Student: A tyrosine sits among acidic side chains on a helical face of our target, the influenza B nuclear export protein. What does a nanobody need to fit there?

The target sequence: MADNMTTTQIEWRMKKMAIGSSTHSSSVLMKDIQSQFEQLKLRWESYPNLVKSTDYHQKRETIRLATEELYLLSKRIDDSILFHKTVIANSSIIADMIVSLSLLETLYEMKDVVEVYSRQCL

The starting nanobody: QWQLVESGGGLVQAGGSLRLSCTASGFTFSSHTMAWYRQTAGNEREWVAFITSNNYTSYAKSVKGRFTISRDNAKNTVYLQMNSLKPEDTAVYYCATRRIDAGGLTSKRYWGQGTPVTVSS

The predicted pose of the binder on its target:
């Protein structure tokens, strides 16, 4: 249990998540992360051509923006992973735990791909 | 005991097609994200595609438009349809999933044995 959260805060977050299991904000957040992941891949797919064919300043700016985007998405994925781990650790509602477990699996797969791209930014 | 068994690899000429299958056992297949990776000698495994339990799919740049990942939950099987094959697609292809235990505190990746694919020029 997080030291900074009261039992009431945890219960409220869990109730909000359970109420919206089919239309909930966690599902909307996941769609946002998925959309950002797909957008990042499209820009990353353009990167080798931009690096080869651009002037020095455009090349440096492209690398900087790509690196920043990778960092921000990775942080958002990590924050969502932590949130769902907290739900699983503190929930007594099996349906909420199953939803969060499924989302964790997707988040971990996206994180693995983002980490591959991060290694390539060297 | 979690098991993943790949099949369908072989030798094919450039421009050809193959369909890989991966049959799962020992876990609730329908609730898991499934992935394909590939590996050439001396290199790290390279991600190819994944498919989530709700059929969201994602592909590496090198295969997008040529490969299609799909699943059949009734058969506990994930597929990789590989079209327009190139010599650079030559690799051992691995099916993968992730087990998340201890209330989400730990996770471990599971791999099949791999199925070799050779694309001749």
């Amino acid at each position: 249990m997080a030291d900074n959260m009261t039992t009431t805060q945890i219960e409220w977050r869990m109730k909000k998540m359970a109420i919206g299991s089919s239309t909930h904000s966690s599902s909307v957040l996941m769609k946002d992360i998925q959309s950002q992941f797909e957008q990042l891949k499209l820009r990353w797919e353009s990167y080798p051509n931009l690096v080869k064919s651009t002037d020095y300043h455009q090349k440096r700016e492209t690398i900087r923006l790509a690196t920043e985007e990778l960092y921000l998405l990775s942080k958002r994925i990590d924050d969502s992973i932590l949130f769902h781990k907290t739900v699983i650790a503190n929930s007594s509602i099996i349906a909420d735990m199953i939803v969060s477990l499924s989302l964790l699996e997707t988040l971990y797969e996206m994180k693995d791909v983002v980490e591959v791209y991060s290694r390539q930014c060297l | 005991q979690w098991q993943l068994v790949e099949s369908g690899g072989g030798l094919v000429q450039a421009g050809g097609s193959l369909r890989l299958s991966c049959t799962a056992s020992g876990f609730t297949f329908s609730s898991h994200t499934m992935a394909w990776y590939r590996q050439t000698a001396g290199n790290e495994r390279e991600w190819v595609a994944f498919i989530t339990s709700n059929n969201y799919t994602s592909y590496a740049k090198s295969v997008k438009g040529r490969f299609t990942i799909s699943r059949d939950n009734a058969k506990n099987t994930v597929y990789l349809q590989m079209n327009s094959l190139k010599p650079e697609d030559t690799a051992v292809y691995y099916c993968a999933t992730r087990r998340i235990d201890a209330g989400g505190l730990t996770s471990k990746r599971y791999w099949g044995q791999g199925t070799p694919v050779t694309v001749s020029s």

Tutor: We can compare mutations against the working design, meaning the best one so far. Every structure and change in binding here is a computed prediction, not an observation.

Student: What does T106R in the binder's CDR3 do?

Tutor: It scores about level with the start, which remains the working design. Neither threonine nor arginine keeps a steady hold on the target here. Around target E109, binder Y37 gains a hydrogen bond and binder R98 a salt bridge, while binder T33 loses its packing.

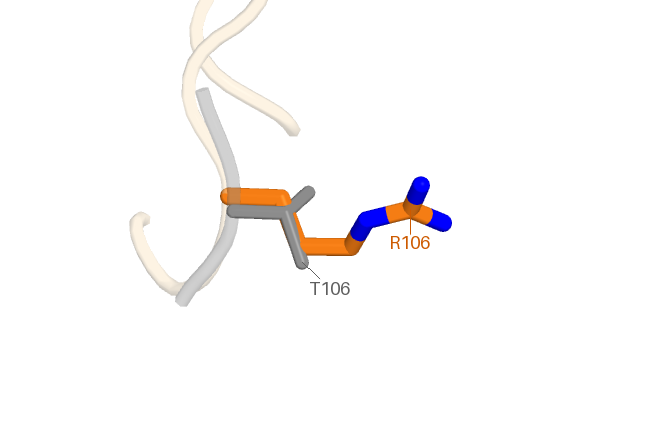
Binder T106R, with the old side chain gray and the new one orange; target residues, blue in close-ups, are too distant to appear. Dashes in these pictures mark polar contacts in a single prediction; the discussion ignores those that don't recur across predictions.

Student: And H32Y in CDR1, S53L in CDR2 and R98V in CDR3 together?

Tutor: That design scores below the start and is dropped. Originally, binder H32 hydrogen-bonds to target E105, binder S53 does so to target S102, and binder R98 lies against target Y108 while pairing with target D112. The mutant cannot be placed reliably. Losing polar partners may be the cost, but no single mutation can be blamed.

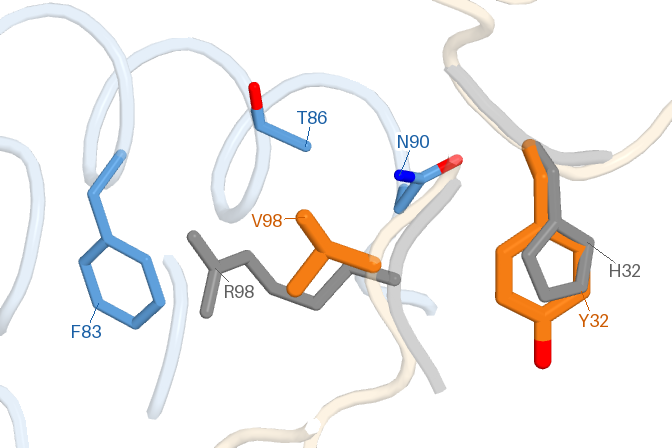
Binder R98V and H32Y, with the old binder overlaid on the new pose, near target F83, T86 and N90.

Student: What about T52S in CDR2?

Tutor: It scores far above the start and becomes the working design. Serine rests against target T106 just as threonine did, but lacks a methyl group. Binder F50 and Y56 now also pack against that target threonine, and binder Y37 hydrogen-bonds to target E109. The smaller side chain plausibly lets its aromatic neighbours settle closer.

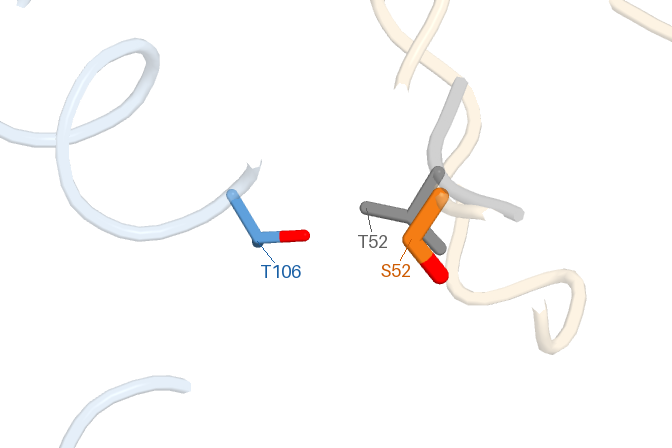
Binder T52S beside target T106.

Student: Suppose we add S31I in CDR1, with G103D and T106R in CDR3?

Tutor: The calculation favors this set, and all three are carried forward. Binder S31 only grazed target S102, whereas I31 hydrogen-bonds to it through the backbone. Binder D103 brushes target K85 and I88, as the glycine did, plus A89, and binder R106 has no settled partner.

Meanwhile, binder S53 loses its bond to target S102, binder R98 a salt bridge to target E109, and binder S107 its packing on target Y108. These contacts do not clearly explain the gain.

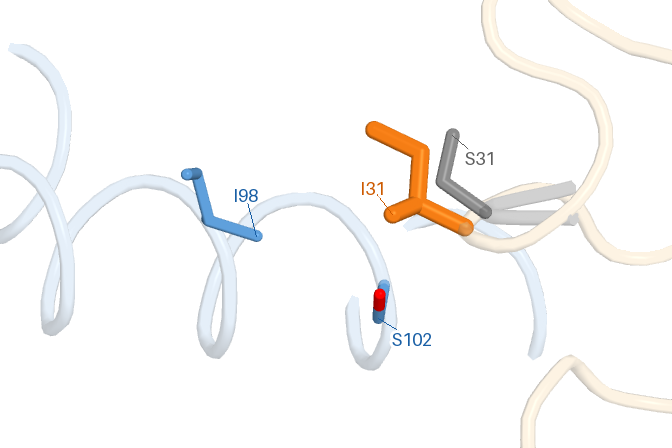
Binder S31I with target I98 and S102.

Student: How do R98Y and D103F, both in CDR3, fare?

Tutor: They are expected to enhance affinity slightly, and both join the working design. Binder Y98 replaces arginine's salt bridge to target D112 with a hydrogen bond and spreads across target Y108, E109 and D112. Binder F103 merely skims target K85.

Nearby, binder T97 gains a hydrogen bond to target E105, the binder's G104 backbone bonds to target Y108, and binder L105 meets target K85. Binder I31, Y37 and E44 lose their links to target S102, E109 and R119, respectively. CDR3 seems to seat better at some cost elsewhere, though neither mutation can take sole credit.

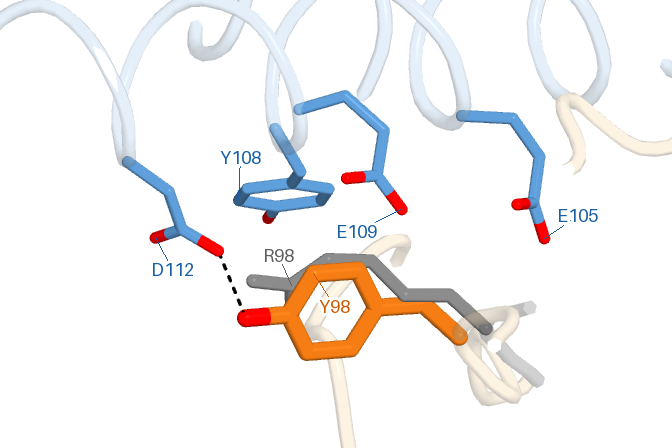
Binder R98Y among target E105, Y108, E109 and D112.

Student: What if CDR3 takes Y98R, I100F and L105Q?

Tutor: The score hardly moves, so the working design stays. Binder R98 restores the salt bridge to target D112, binder F100 covers the same patch as isoleucine, and binder Q105 trades packing on target K85 for hydrogen bonding. Binder R109 also pairs with target D112, but binder R106 loses the contacts it has in the working design with target Y108 and D112. Gains and losses may cancel.

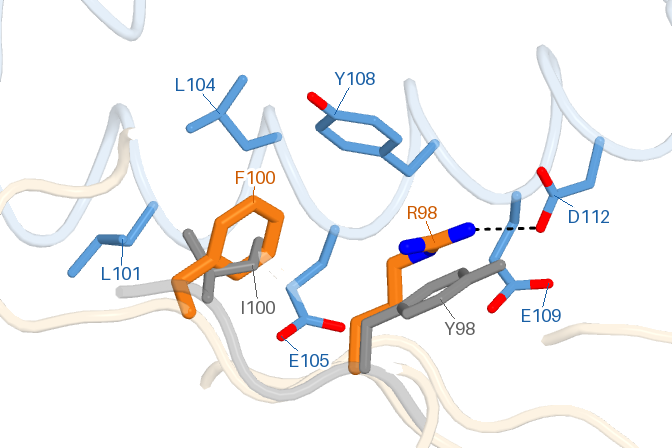
Binder I100F and Y98R with target L101, L104, E105, Y108, E109 and D112.

Student: How about T33V, Y56V and R106E, one in each CDR?

Tutor: The calculation strongly disfavors them, and they are not kept. In the working design, binder T33 hydrogen-bonds to target T106. Binder Y56 lies across target Q34, E38 and T106, bonding to that glutamate, and binder R106 pairs with target D112.

The valines remove the hydroxyls, and glutamate puts a negative charge where a positive one faced an acid. Any of these could hurt, but the mutant has no dependable pose to inspect.

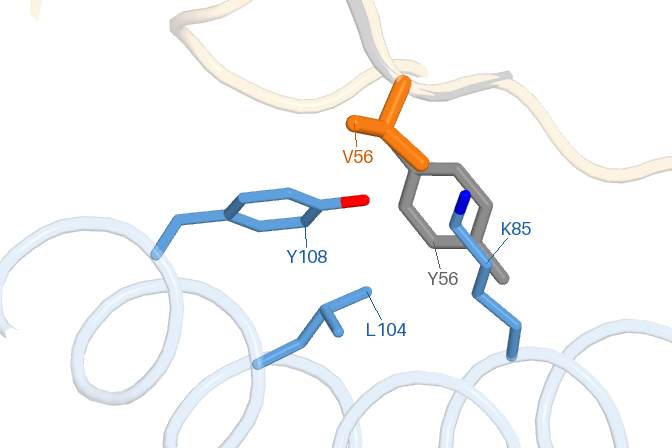
Binder Y56V, with the old binder overlaid on the new pose, near target K85, L104 and Y108.

Student: And Y56I with R106E, leaving binder T33 alone?

Tutor: This scores far below the working design and is set aside, its placement uncertain. Keeping binder T33 is therefore not enough. Isoleucine offers neither tyrosine's flat ring nor its hydroxyl for target E38, and the new glutamate may be repelled by target D112. The two effects cannot be separated here.

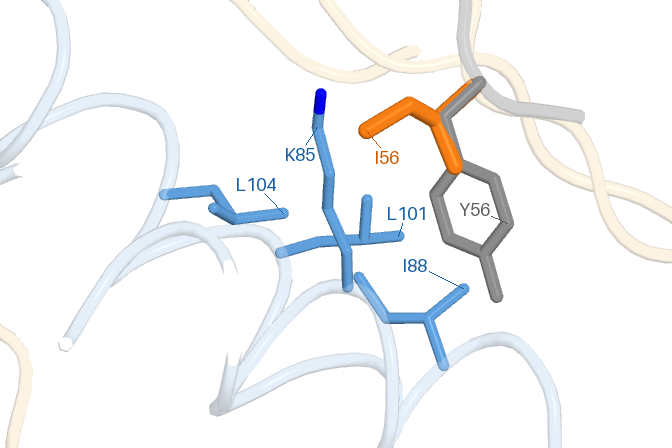
Binder Y56I, with the old binder superposed on the new pose, near target K85, I88, L101 and L104.

Student: What does I100F do by itself?

Tutor: Predicted affinity is essentially unchanged, so isoleucine stays. Either side chain sits against target L101, L104, E105 and Y108, suggesting that this largely hydrophobic patch accepts both shapes. Among the surrounding shifts, binder E44 regains its salt bridge with target R119, while binder G104 loses its bond to target Y108.

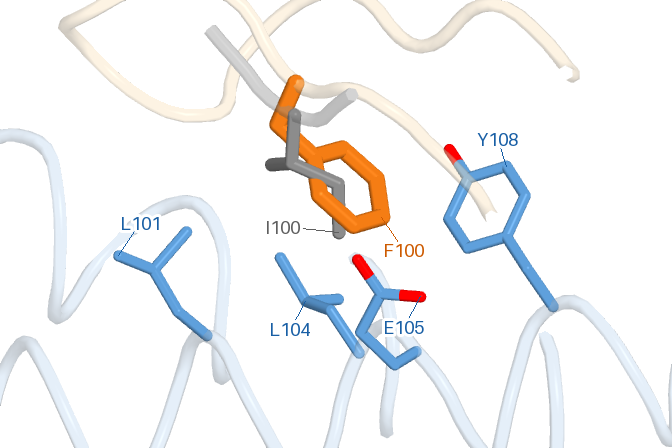
Binder I100F against target L101, L104, E105 and Y108.

Student: What about R106T, restoring the binder's original residue?

Tutor: It is expected to reduce affinity sharply, so arginine is retained. In the working design, that arginine lies against target Y108 and forms a salt bridge with target D112. With threonine, no convincing complex emerges. The opposite swap made little difference in the starting nanobody, so the intervening mutations probably created a setting in which arginine matters.

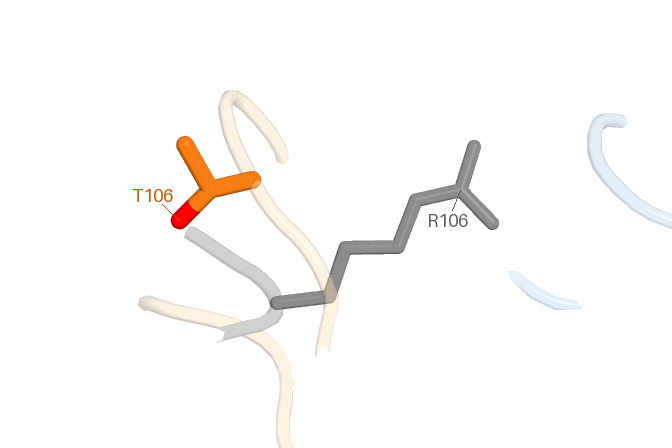
Binder R106T, with the old binder overlaid on the new pose and no target residue close enough to draw.

Student: What happens with S53K and Y56I in CDR2?

Tutor: The pair is heavily disfavored by the calculation and is discarded. Binder S53 scarcely reaches target S102, whereas binder Y56 supplies packing and the bond to target E38. The new pose is unreliable. Every design replacing this tyrosine fares badly, which suggests it matters, but it is never changed alone, and the long lysine could also be at fault.

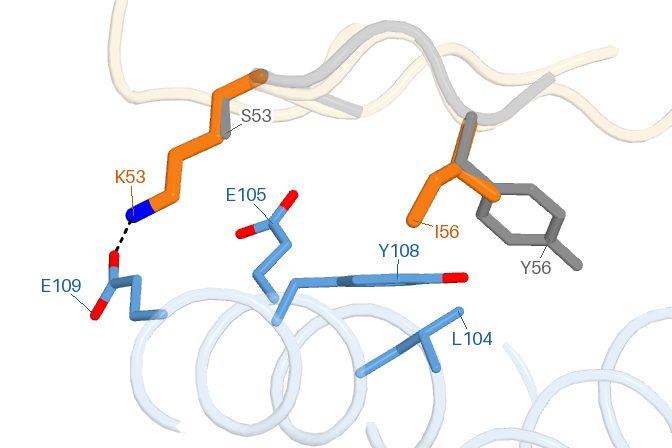
Binder Y56I and S53K, with the old binder laid over the new pose, near target L104, E105, Y108 and E109.

Student: And G104T in CDR3?

Tutor: That scores far below the working design, so glycine stays. Its backbone hydrogen-bonds to target Y108, while the threonine variant finds no well-defined position. Glycine can adopt backbone angles that a branched residue resists, so the loop may need that freedom, or may simply lack room for a side chain.

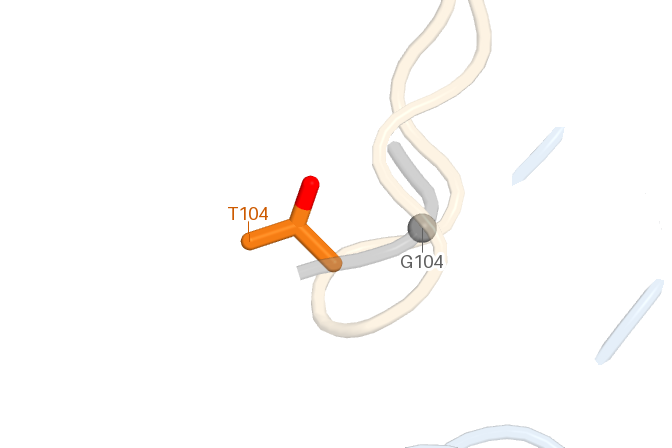
Binder G104T, with the old binder superposed on the new pose and no target residue within drawing range.

Student: What comes of S30G and T33L in CDR1?

Tutor: A large reduction in affinity is expected, and neither is adopted. Binder S30 has no lasting target contact, but binder T33 nestles against target E105, T106 and E109, hydrogen-bonding to the target threonine's side chain and backbone. Leucine is bulkier and has no hydroxyl, making it the likelier cause. Still, the mutant's pose is uncertain, and glycine could loosen the loop.

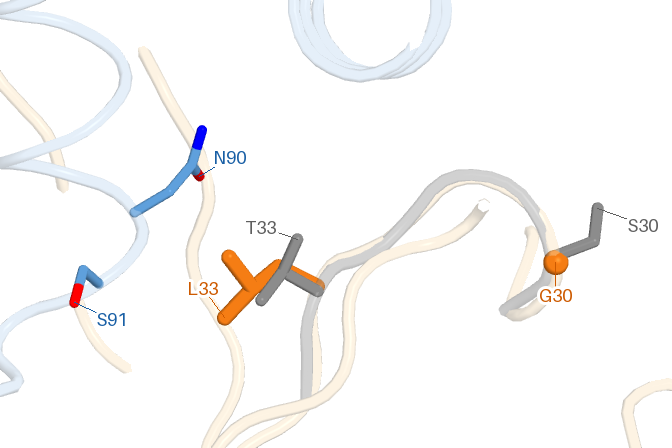
Binder T33L and S30G, with the old binder overlaid on the new pose, near target N90 and S91.

Student: How does S58L in CDR2 do with L105N in CDR3?

Tutor: The design scores far below the working design and is not kept. Binder S58 hydrogen-bonds to target E38 and K41, which a leucine side chain cannot do. Binder L105 leans on target K85, where the more polar asparagine may pack less well. Glutamine was tolerated there in another combination, which points tentatively toward S58L, but there is no trustworthy pose to confirm it.

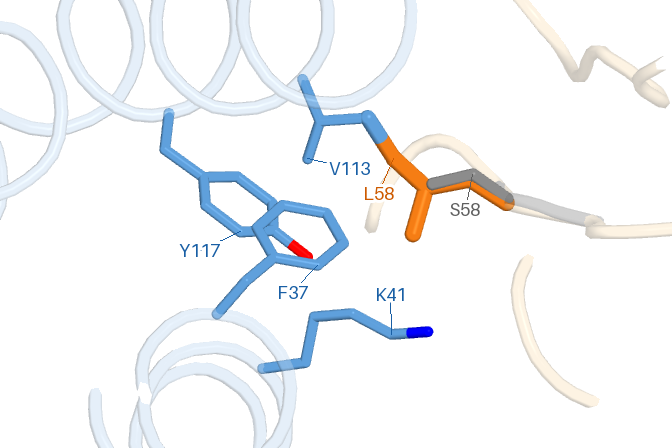
Binder S58L, with the old binder laid over the new pose, near target F37, K41, V113 and Y117.

Student: Which design is best overall?

Tutor: The one carrying S31I, T52S, R98Y, G103F and T106R. It scores far above the start, and its interface is predicted with confidence.

Its sequence: QWQLVESGGGLVQAGGSLRLSCTASGFTFSIHTMAWYRQTAGNEREWVAFISSNNYTSYAKSVKGRFTISRDNAKNTVYLQMNSLKPEDTAVYYCATYRIDAFGLRSKRYWGQGTPVTVSS

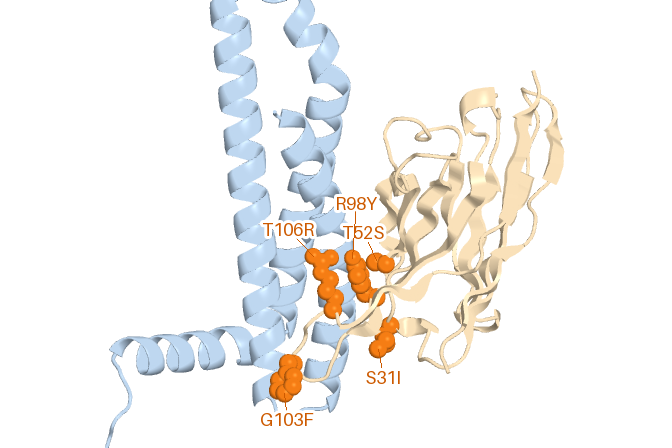
The final complex, with the target pale blue, the binder pale orange and side chains that differ from the start as orange spheres.

Student: So what does this target want from a binder?

Tutor: Around target T106, the predictions favor small hydroxyl residues: threonine at binder position 33 and especially serine at 52. Beside them, binder W47 and F50 lay aromatic rings over target F37, K41, M110 and V113. Binder Y56 and S58 supply hydrogen bonds to target E38, and binder H32 and T97 to target E105.

Around target Y108, they favor a CDR3 with isoleucine or phenylalanine at 100, glycine at 104 and, in the final setting, arginine at 106 reaching target D112. Binder position 98 can engage that same aspartate with tyrosine or arginine, while binder R109 pairs with target E109.

The predictions argue against threonine at binder position 104 or 106 in the final loop. Less certainly, because those mutations come in combinations, they also disfavor an acid at binder position 106 and aliphatic replacements for the binder's hydroxyl-bearing T33, Y56 and S58.